Side-chain changes in a minibinder against the BRCT domain of rice poly [ADP-ribose] polymerase 1

The target is the BRCT domain of poly [ADP-ribose] polymerase 1 from Oryza sativa subsp. japonica.

Target sequence: SFLSEGLDKLRVSIVGQSKDVVDGWKQKLKDAGANFNATVTKDSSCLVLCSELESENAEVKKARRLKIPILREGYLGECIRKNRVLPFDLYKV

Starting sequence of the 66-residue minibinder: MTIKERIAQLKKKIAALEKQIDILEMMSKMTISKKVKKAIDEGMEELDDQANPLKAELEELEDMLQ

Folding the sequences together gives this model.
């Protein structure tokens, strides 16, 4: 359906969470038809920053250089719950 | 070479690339010339292109140890 195609184009990286938590998100994203990437590229939709202590993380700096949106924790859960890609503005850090 | 040894090697290579990127990023922010700034930014892109596959391989190998 068209709703499934919306999540299929979501390409996400995550910073500021333990590997176990990230692995959980990888599985949830896969189940929802979305895409996880370990590193930010020019094709990324967004980077989810889960801790302000990681604001100088290499991937965060890369996202800024590539003008990839950096979003607050909570974005992915809401996208999956509503089964669609939500606007970034309310989640931008 | 073992998985753990390859992981260590990848981390070292990635760290070296990121150090170079950080230096270039600092130079780009300090440069007034748009032409020079663009050239520096293109250099950072090339280093990112080198680092991207290494980071992908690192993630795969770390997943194998879980």
């Amino acid at each position: 359906s068209f709703l499934s195609e919306g999540l299929d184009k979501l390409r996400v990286s995550i910073v500021g969470q333990s590997k176990d938590v990230v692995d959980g998100w990888k599985q949830k994203l896969k189940d929802a038809g979305a895409n996880f990437n370990a590193t930010v590229t020019k094709d990324s939709s967004c980077l989810v920053l889960c801790s302000e202590l990681e604001s100088e993380n290499a991937e965060v700096k890369k996202a800024r250089r590539l003008k990839i949106p950096i979003l607050r924790e909570g974005y992915l859960g809401e996208c999956i719950r509503k089964n669609r890609v939500l606007p970034f503005d309310l989640y931008k850090v | 070479m073992t998985i753990k040894e390859r992981i260590a090697q990848l981390k070292k290579k990635i760290a070296a690339l990121e150090k170079q990127i950080d230096i270039l990023e600092m130079m780009s922010k300090m440069t007034i010339s748009k032409k020079v700034k663009k050239a520096i930014d293109e250099g950072m892109e090339e280093l990112d292109d080198q680092a991207n596959p290494l980071k992908a391989e690192l993630e795969e190998l770390e997943d194998m140890l879980q």

Every structure and outcome described here is a computational prediction, and none has been measured.

Step 1 makes the change E18L in helix 1 of the starting design, which serves as the reference until a variant outranks it. Binder E18 lies near target E59, a residue of the same charge. The modelled interface deteriorates sharply, and the variant cannot be placed reliably on the target. Removing an apparent repulsion might have been expected to help, so the contacts do not explain this result.

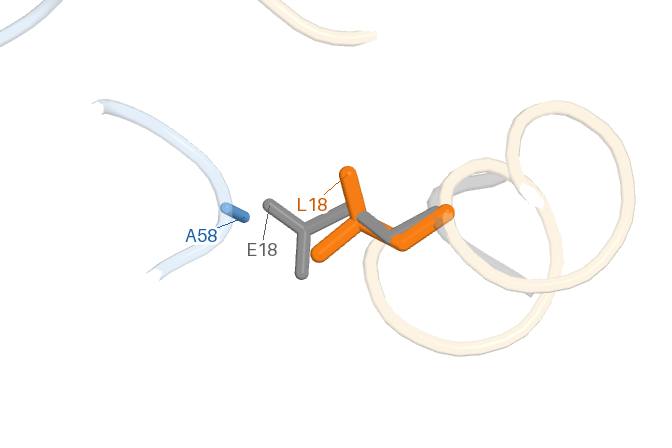
Binder change E18L near target A58, with the old side chain in gray, the new one in orange and the target in blue. The close-ups each come from a single predicted structure, whose polar contacts are dashed; the description keeps to bonds found in a majority of the models.

Step 2 introduces K55R in helix 2. Binder K55 rests against target T39 and forms a salt bridge with target E59, close to the like charge of target K62. The change is computed to be strongly unfavorable, and no dependable binding mode emerges. Since arginine keeps the positive charge, its broader guanidinium group may fit poorly among these neighbors.

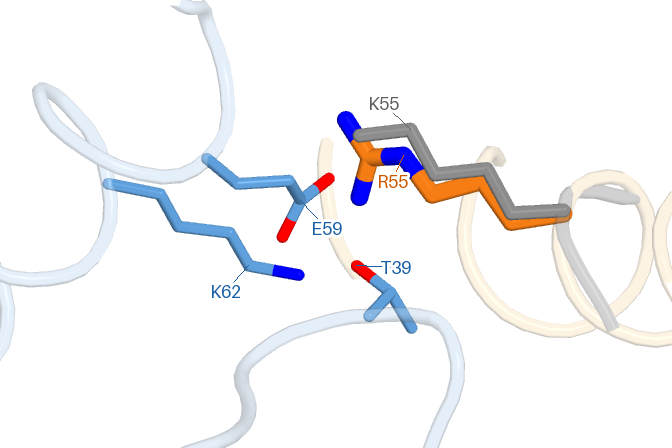
Binder change K55R, overlaid on the reference pose, with target T39, E59 and K62.

In step 3, N52W replaces a helix 2 asparagine that hydrogen bonds to target K62. The modelled interface deteriorates greatly, leaving the position of the binder uncertain. Tryptophan lacks the side-chain oxygen that accepts a hydrogen bond from lysine and is also much larger, so either the lost bond or crowding could be responsible.

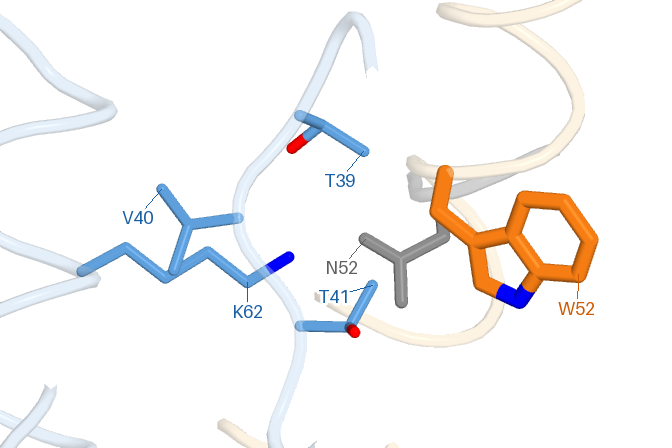
Binder change N52W with target T39, V40, T41 and K62.

Step 4 reverses a charge in helix 1 with E25K. Binder E25 only grazes target K61 and R65. This change is computed to be highly unfavorable. The prediction does not settle on a trustworthy complex, but a plausible reason is that an acid complements this basic patch even without close contact, whereas lysine repels it.

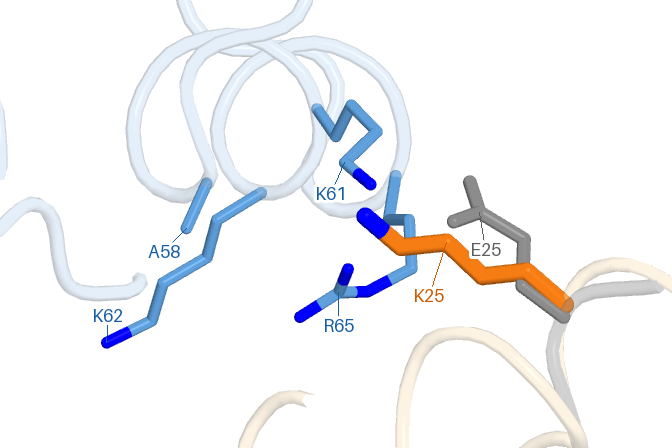
Binder change E25K, overlaid on the reference pose, with target A58, K61, K62 and R65.

Step 5 tests E59I in helix 2. Binder E59 forms a salt bridge with target K26, lies against target A38 and sits near the acidic target D23. The modelled interface deteriorates. Isoleucine keeps the contact with A38 but cannot pair with K26, and binder D63 also loses its own bridge to K26 and its proximity to D23. The lost charge pairs probably outweigh any relief from repulsion.

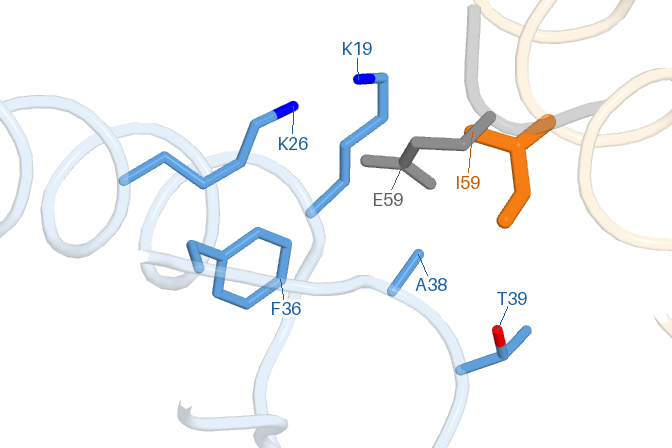
Binder change E59I with target K19, K26, F36, A38 and T39.

Step 6 makes the change M64K near the end of helix 2, where the methionine has no consistent contact with the target. The modelled interface improves, and this variant becomes the reference. The lysine has no consistent partner on the target either, so direct contacts do not account for the gain. A charged residue may simply suit this part of the binder better than a hydrophobic one.

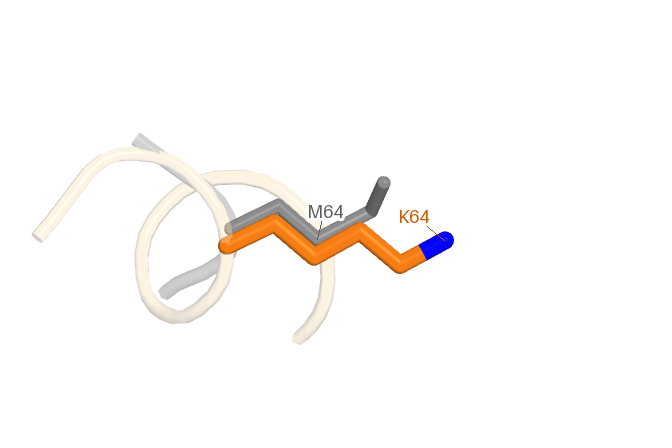
Binder change M64K, with no target residue close enough to be drawn.

Step 7 applies E25R to the helix 1 glutamate at the fringe of target K61 and R65. The modelled interface deteriorates severely, and the binder has no reliable placement. Arginine and lysine thus behave alike here, which supports the inference that a positive charge in place of the acid is poorly tolerated opposite these basic residues.

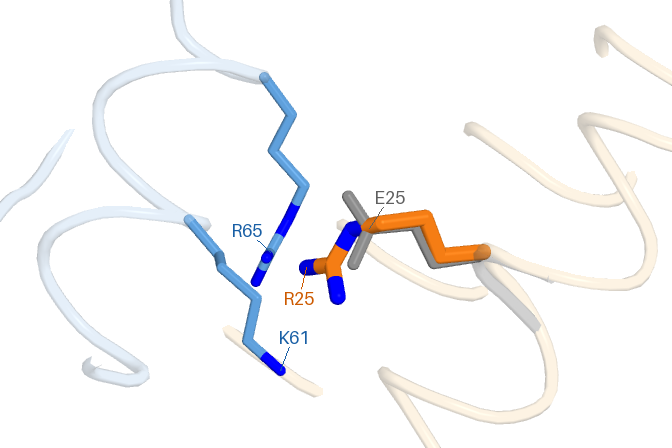
Binder change E25R, overlaid on the reference pose, with target K61 and R65.

In step 8, A56E lengthens a helix 2 side chain that makes only marginal contact with A38, in a loop of the target. The change is computed to be favorable and joins M64K in the reference. The glutamate now lies firmly against target A38. Its greater reach probably closes a gap that the methyl group of alanine leaves open.

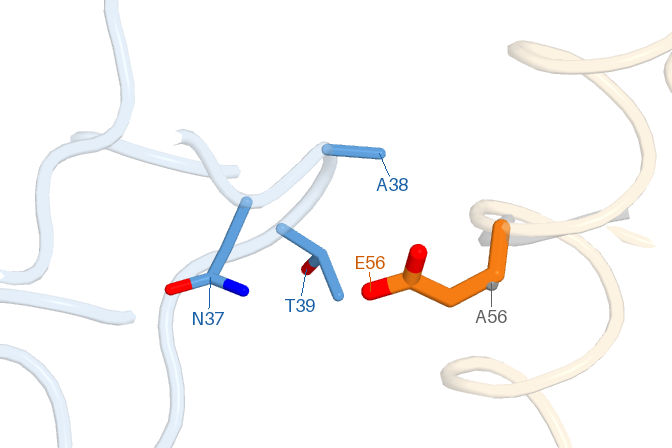
Binder change A56E with target N37, A38 and T39.

Step 9 introduces D48Y in helix 2. Binder D48 sits against target K62 and forms a salt bridge with target R65. The change is computed to be very unfavorable, with no credible arrangement of the complex. Tyrosine removes the negative charge and adds a bulky ring, and this site between basic side chains may need a compact acid.

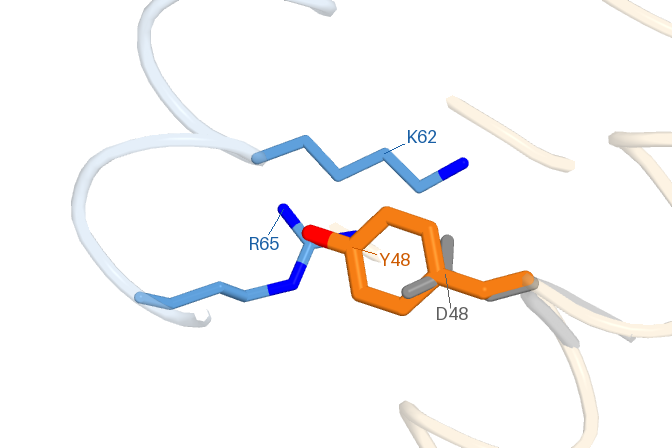
Binder change D48Y, overlaid on the reference pose, with target K62 and R65.

Step 10 tests K55L, at the binder lysine that touches target T39 and pairs with target E59 near target K62. The modelled interface deteriorates markedly. Leucine still meets T39, but the salt bridge is gone. Elsewhere, binder E18 no longer lies near target E59, and binder E59 loses a contact that it makes with target F36 in the reference. Taken with K55R, this suggests that the position needs both the charge and the slender shape of lysine.

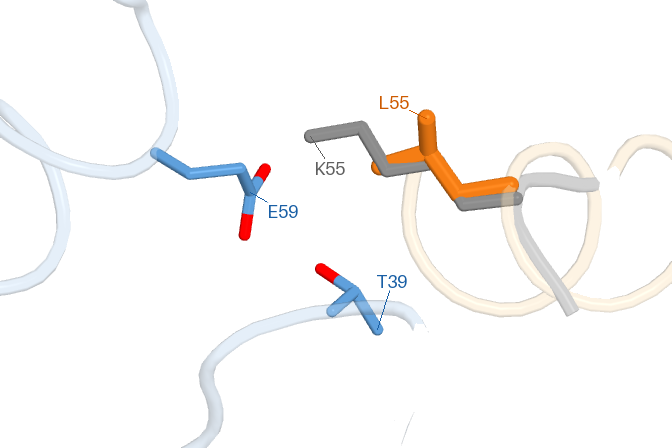
Binder change K55L with target T39 and E59.

Step 11 shortens a helix 2 acid with E59D. In the current reference, binder E59 forms salt bridges with target K19 and K26, contacts target F36 and A38, and lies near target D23. The modelled interface improves, and E59D is carried forward with M64K and A56E. Aspartate retains the bridge to K26 and the contact with A38, gives up K19 and F36, and is no longer close to D23. It may succeed by easing that repulsion while keeping the pairing with K26, which isoleucine cannot do.

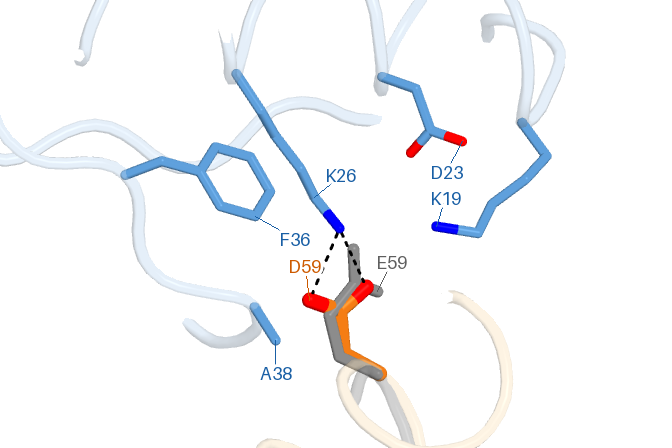
Binder change E59D with target K19, D23, K26, F36 and A38.

Step 12 lengthens a helix 2 acid with D48E, where the aspartate contacts target K62 and pairs with target R65. The change is computed to be strongly unfavorable. Glutamate nevertheless keeps both interactions. In addition, binder E25 gains a salt bridge with target R65, binder E56 contacts target T39 and hydrogen bonds to its backbone, and binder K55 is no longer near target K62. These apparently helpful contacts do not explain the outcome, although they hint that the extra methylene shifts how the binder sits.

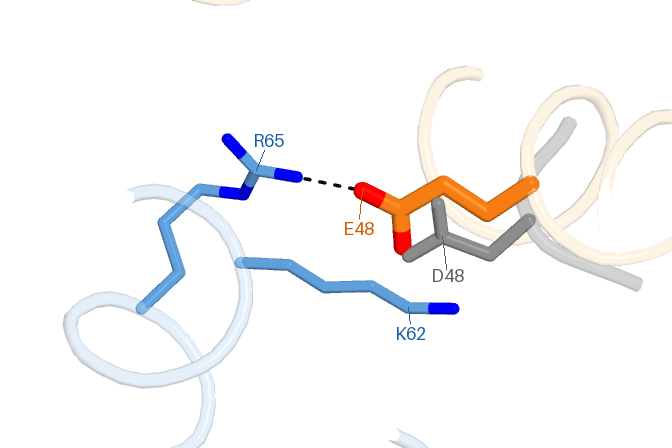
Binder change D48E with target K62 and R65.

In step 13, I21V trims a helix 1 residue that just brushes target R65. The modelled interface is essentially unchanged, and the reference keeps isoleucine. Valine makes the same glancing contact, so the missing methyl group appears to contribute little.

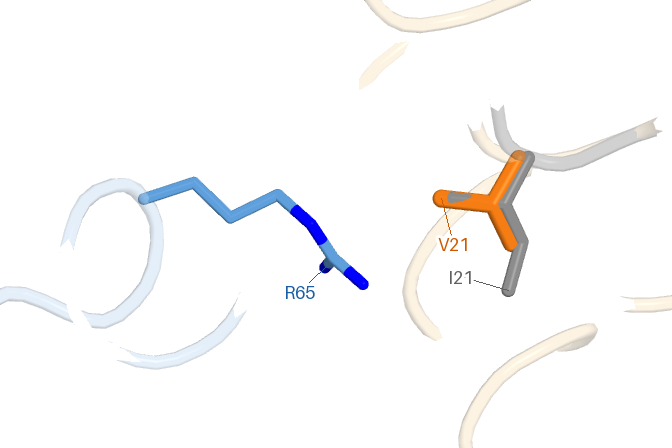
Binder change I21V with target R65.

Step 14 enlarges the same residue, at the edge of target R65, with I21W. The change is computed to be unfavorable. Tryptophan lies against target K61, K62 and R65, so broader contact does not give a better design here. The ring may crowd basic side chains that already have polar partners in binder D22, D48 and N52.

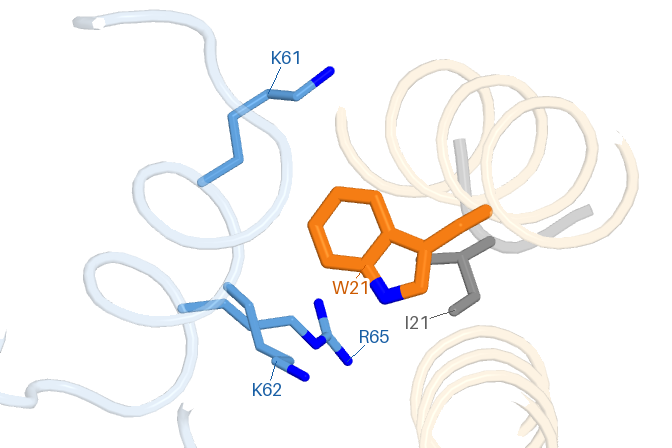
Binder change I21W with target K61, K62 and R65.

Step 15 introduces E45D in helix 2, where the glutamate makes faint contact with K42 in a target loop. The change is computed to be neutral and is not retained. Aspartate does form a salt bridge with target K42. A peripheral ion pair of this kind may gain little over leaving both charges in water.

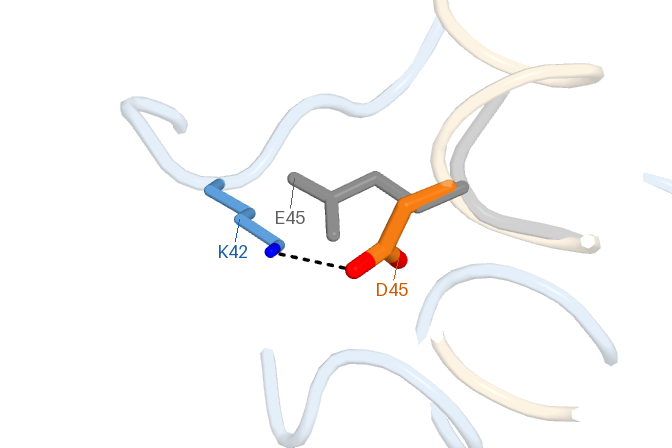
Binder change E45D with target K42.

Step 16 places Q66Y at the C-terminus of the binder, where glutamine rests against target K19. The modelled interface remains about the same, and the reference stands. Tyrosine leans on K19 as well, which suggests that this terminal contact does not depend on an amide and gains nothing from a ring.

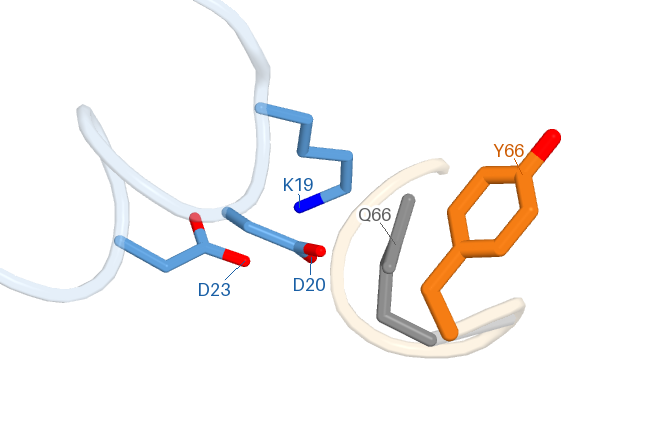
Binder change Q66Y with target K19, D20 and D23.

Step 17 tests E56M in helix 2. In the current reference, binder E56 lies against target A38 and hydrogen bonds to its backbone. The change is computed to make little difference, so glutamate stays. Methionine loses the hydrogen bond and only skims target A38, T39 and T41. Neither the charge nor that bond therefore seems essential, and the advantage of glutamate over alanine may lie mainly in its length.

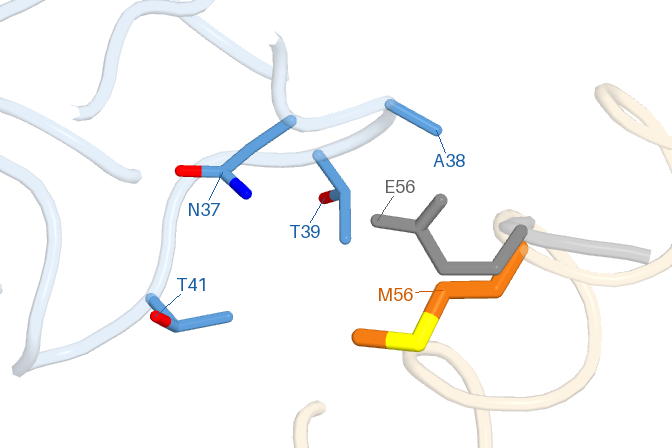
Binder change E56M with target N37, A38, T39 and T41.

The best design overall is the reference established in step 11, which carries A56E, E59D and M64K. Its modelled interface is greatly improved over that of the starting design and is predicted with confidence.

Final sequence: MTIKERIAQLKKKIAALEKQIDILEMMSKMTISKKVKKAIDEGMEELDDQANPLKEELDELEDKLQ

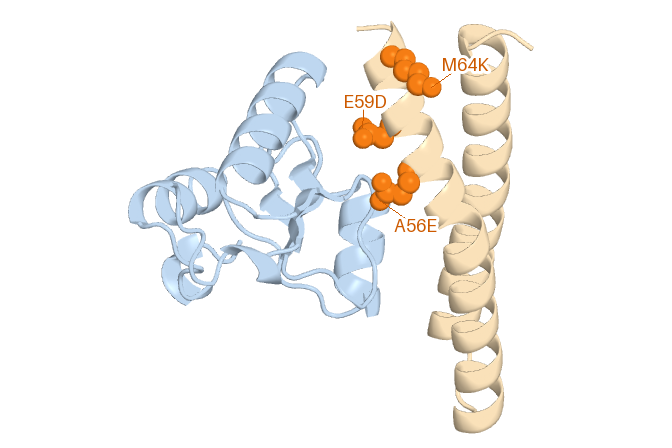
The whole final complex, with the target in pale blue, the binder in pale orange and the side chains changed by A56E, E59D and M64K as orange spheres.

The predictions favor a polar, largely acidic binder face with closely matched side-chain lengths. Against the basic helix of the target, binder D22 pairs with target K61, binder D48 with target R65, and binder N52 hydrogen bonds to target K62. Position 48 strongly prefers aspartate to glutamate or tyrosine, and position 52 prefers asparagine to tryptophan. Binder position 55 calls for lysine, which reaches target E59 and T39 and is not replaceable by arginine or leucine. Further along helix 2, the predictions favor a short acid at position 59 facing target K26, a side chain longer than alanine at position 56 beside target A38, and lysine over methionine at position 64, away from the target. Binder D63 bridges to target K19 and K26, although it, like D22, is not varied in this series.

The predictions disfavor a positive charge at binder position 25, leucine in place of binder E18, loss of the acid at binder position 59, and bulky aromatic residues at binder positions 21, 48 and 52. The changes I21V, E45D, E56M and Q66Y are tolerated without benefit. Added contact alone is a poor guide on this target, where predicted binding appears to depend more on complementary charges carried by side chains of suitable size.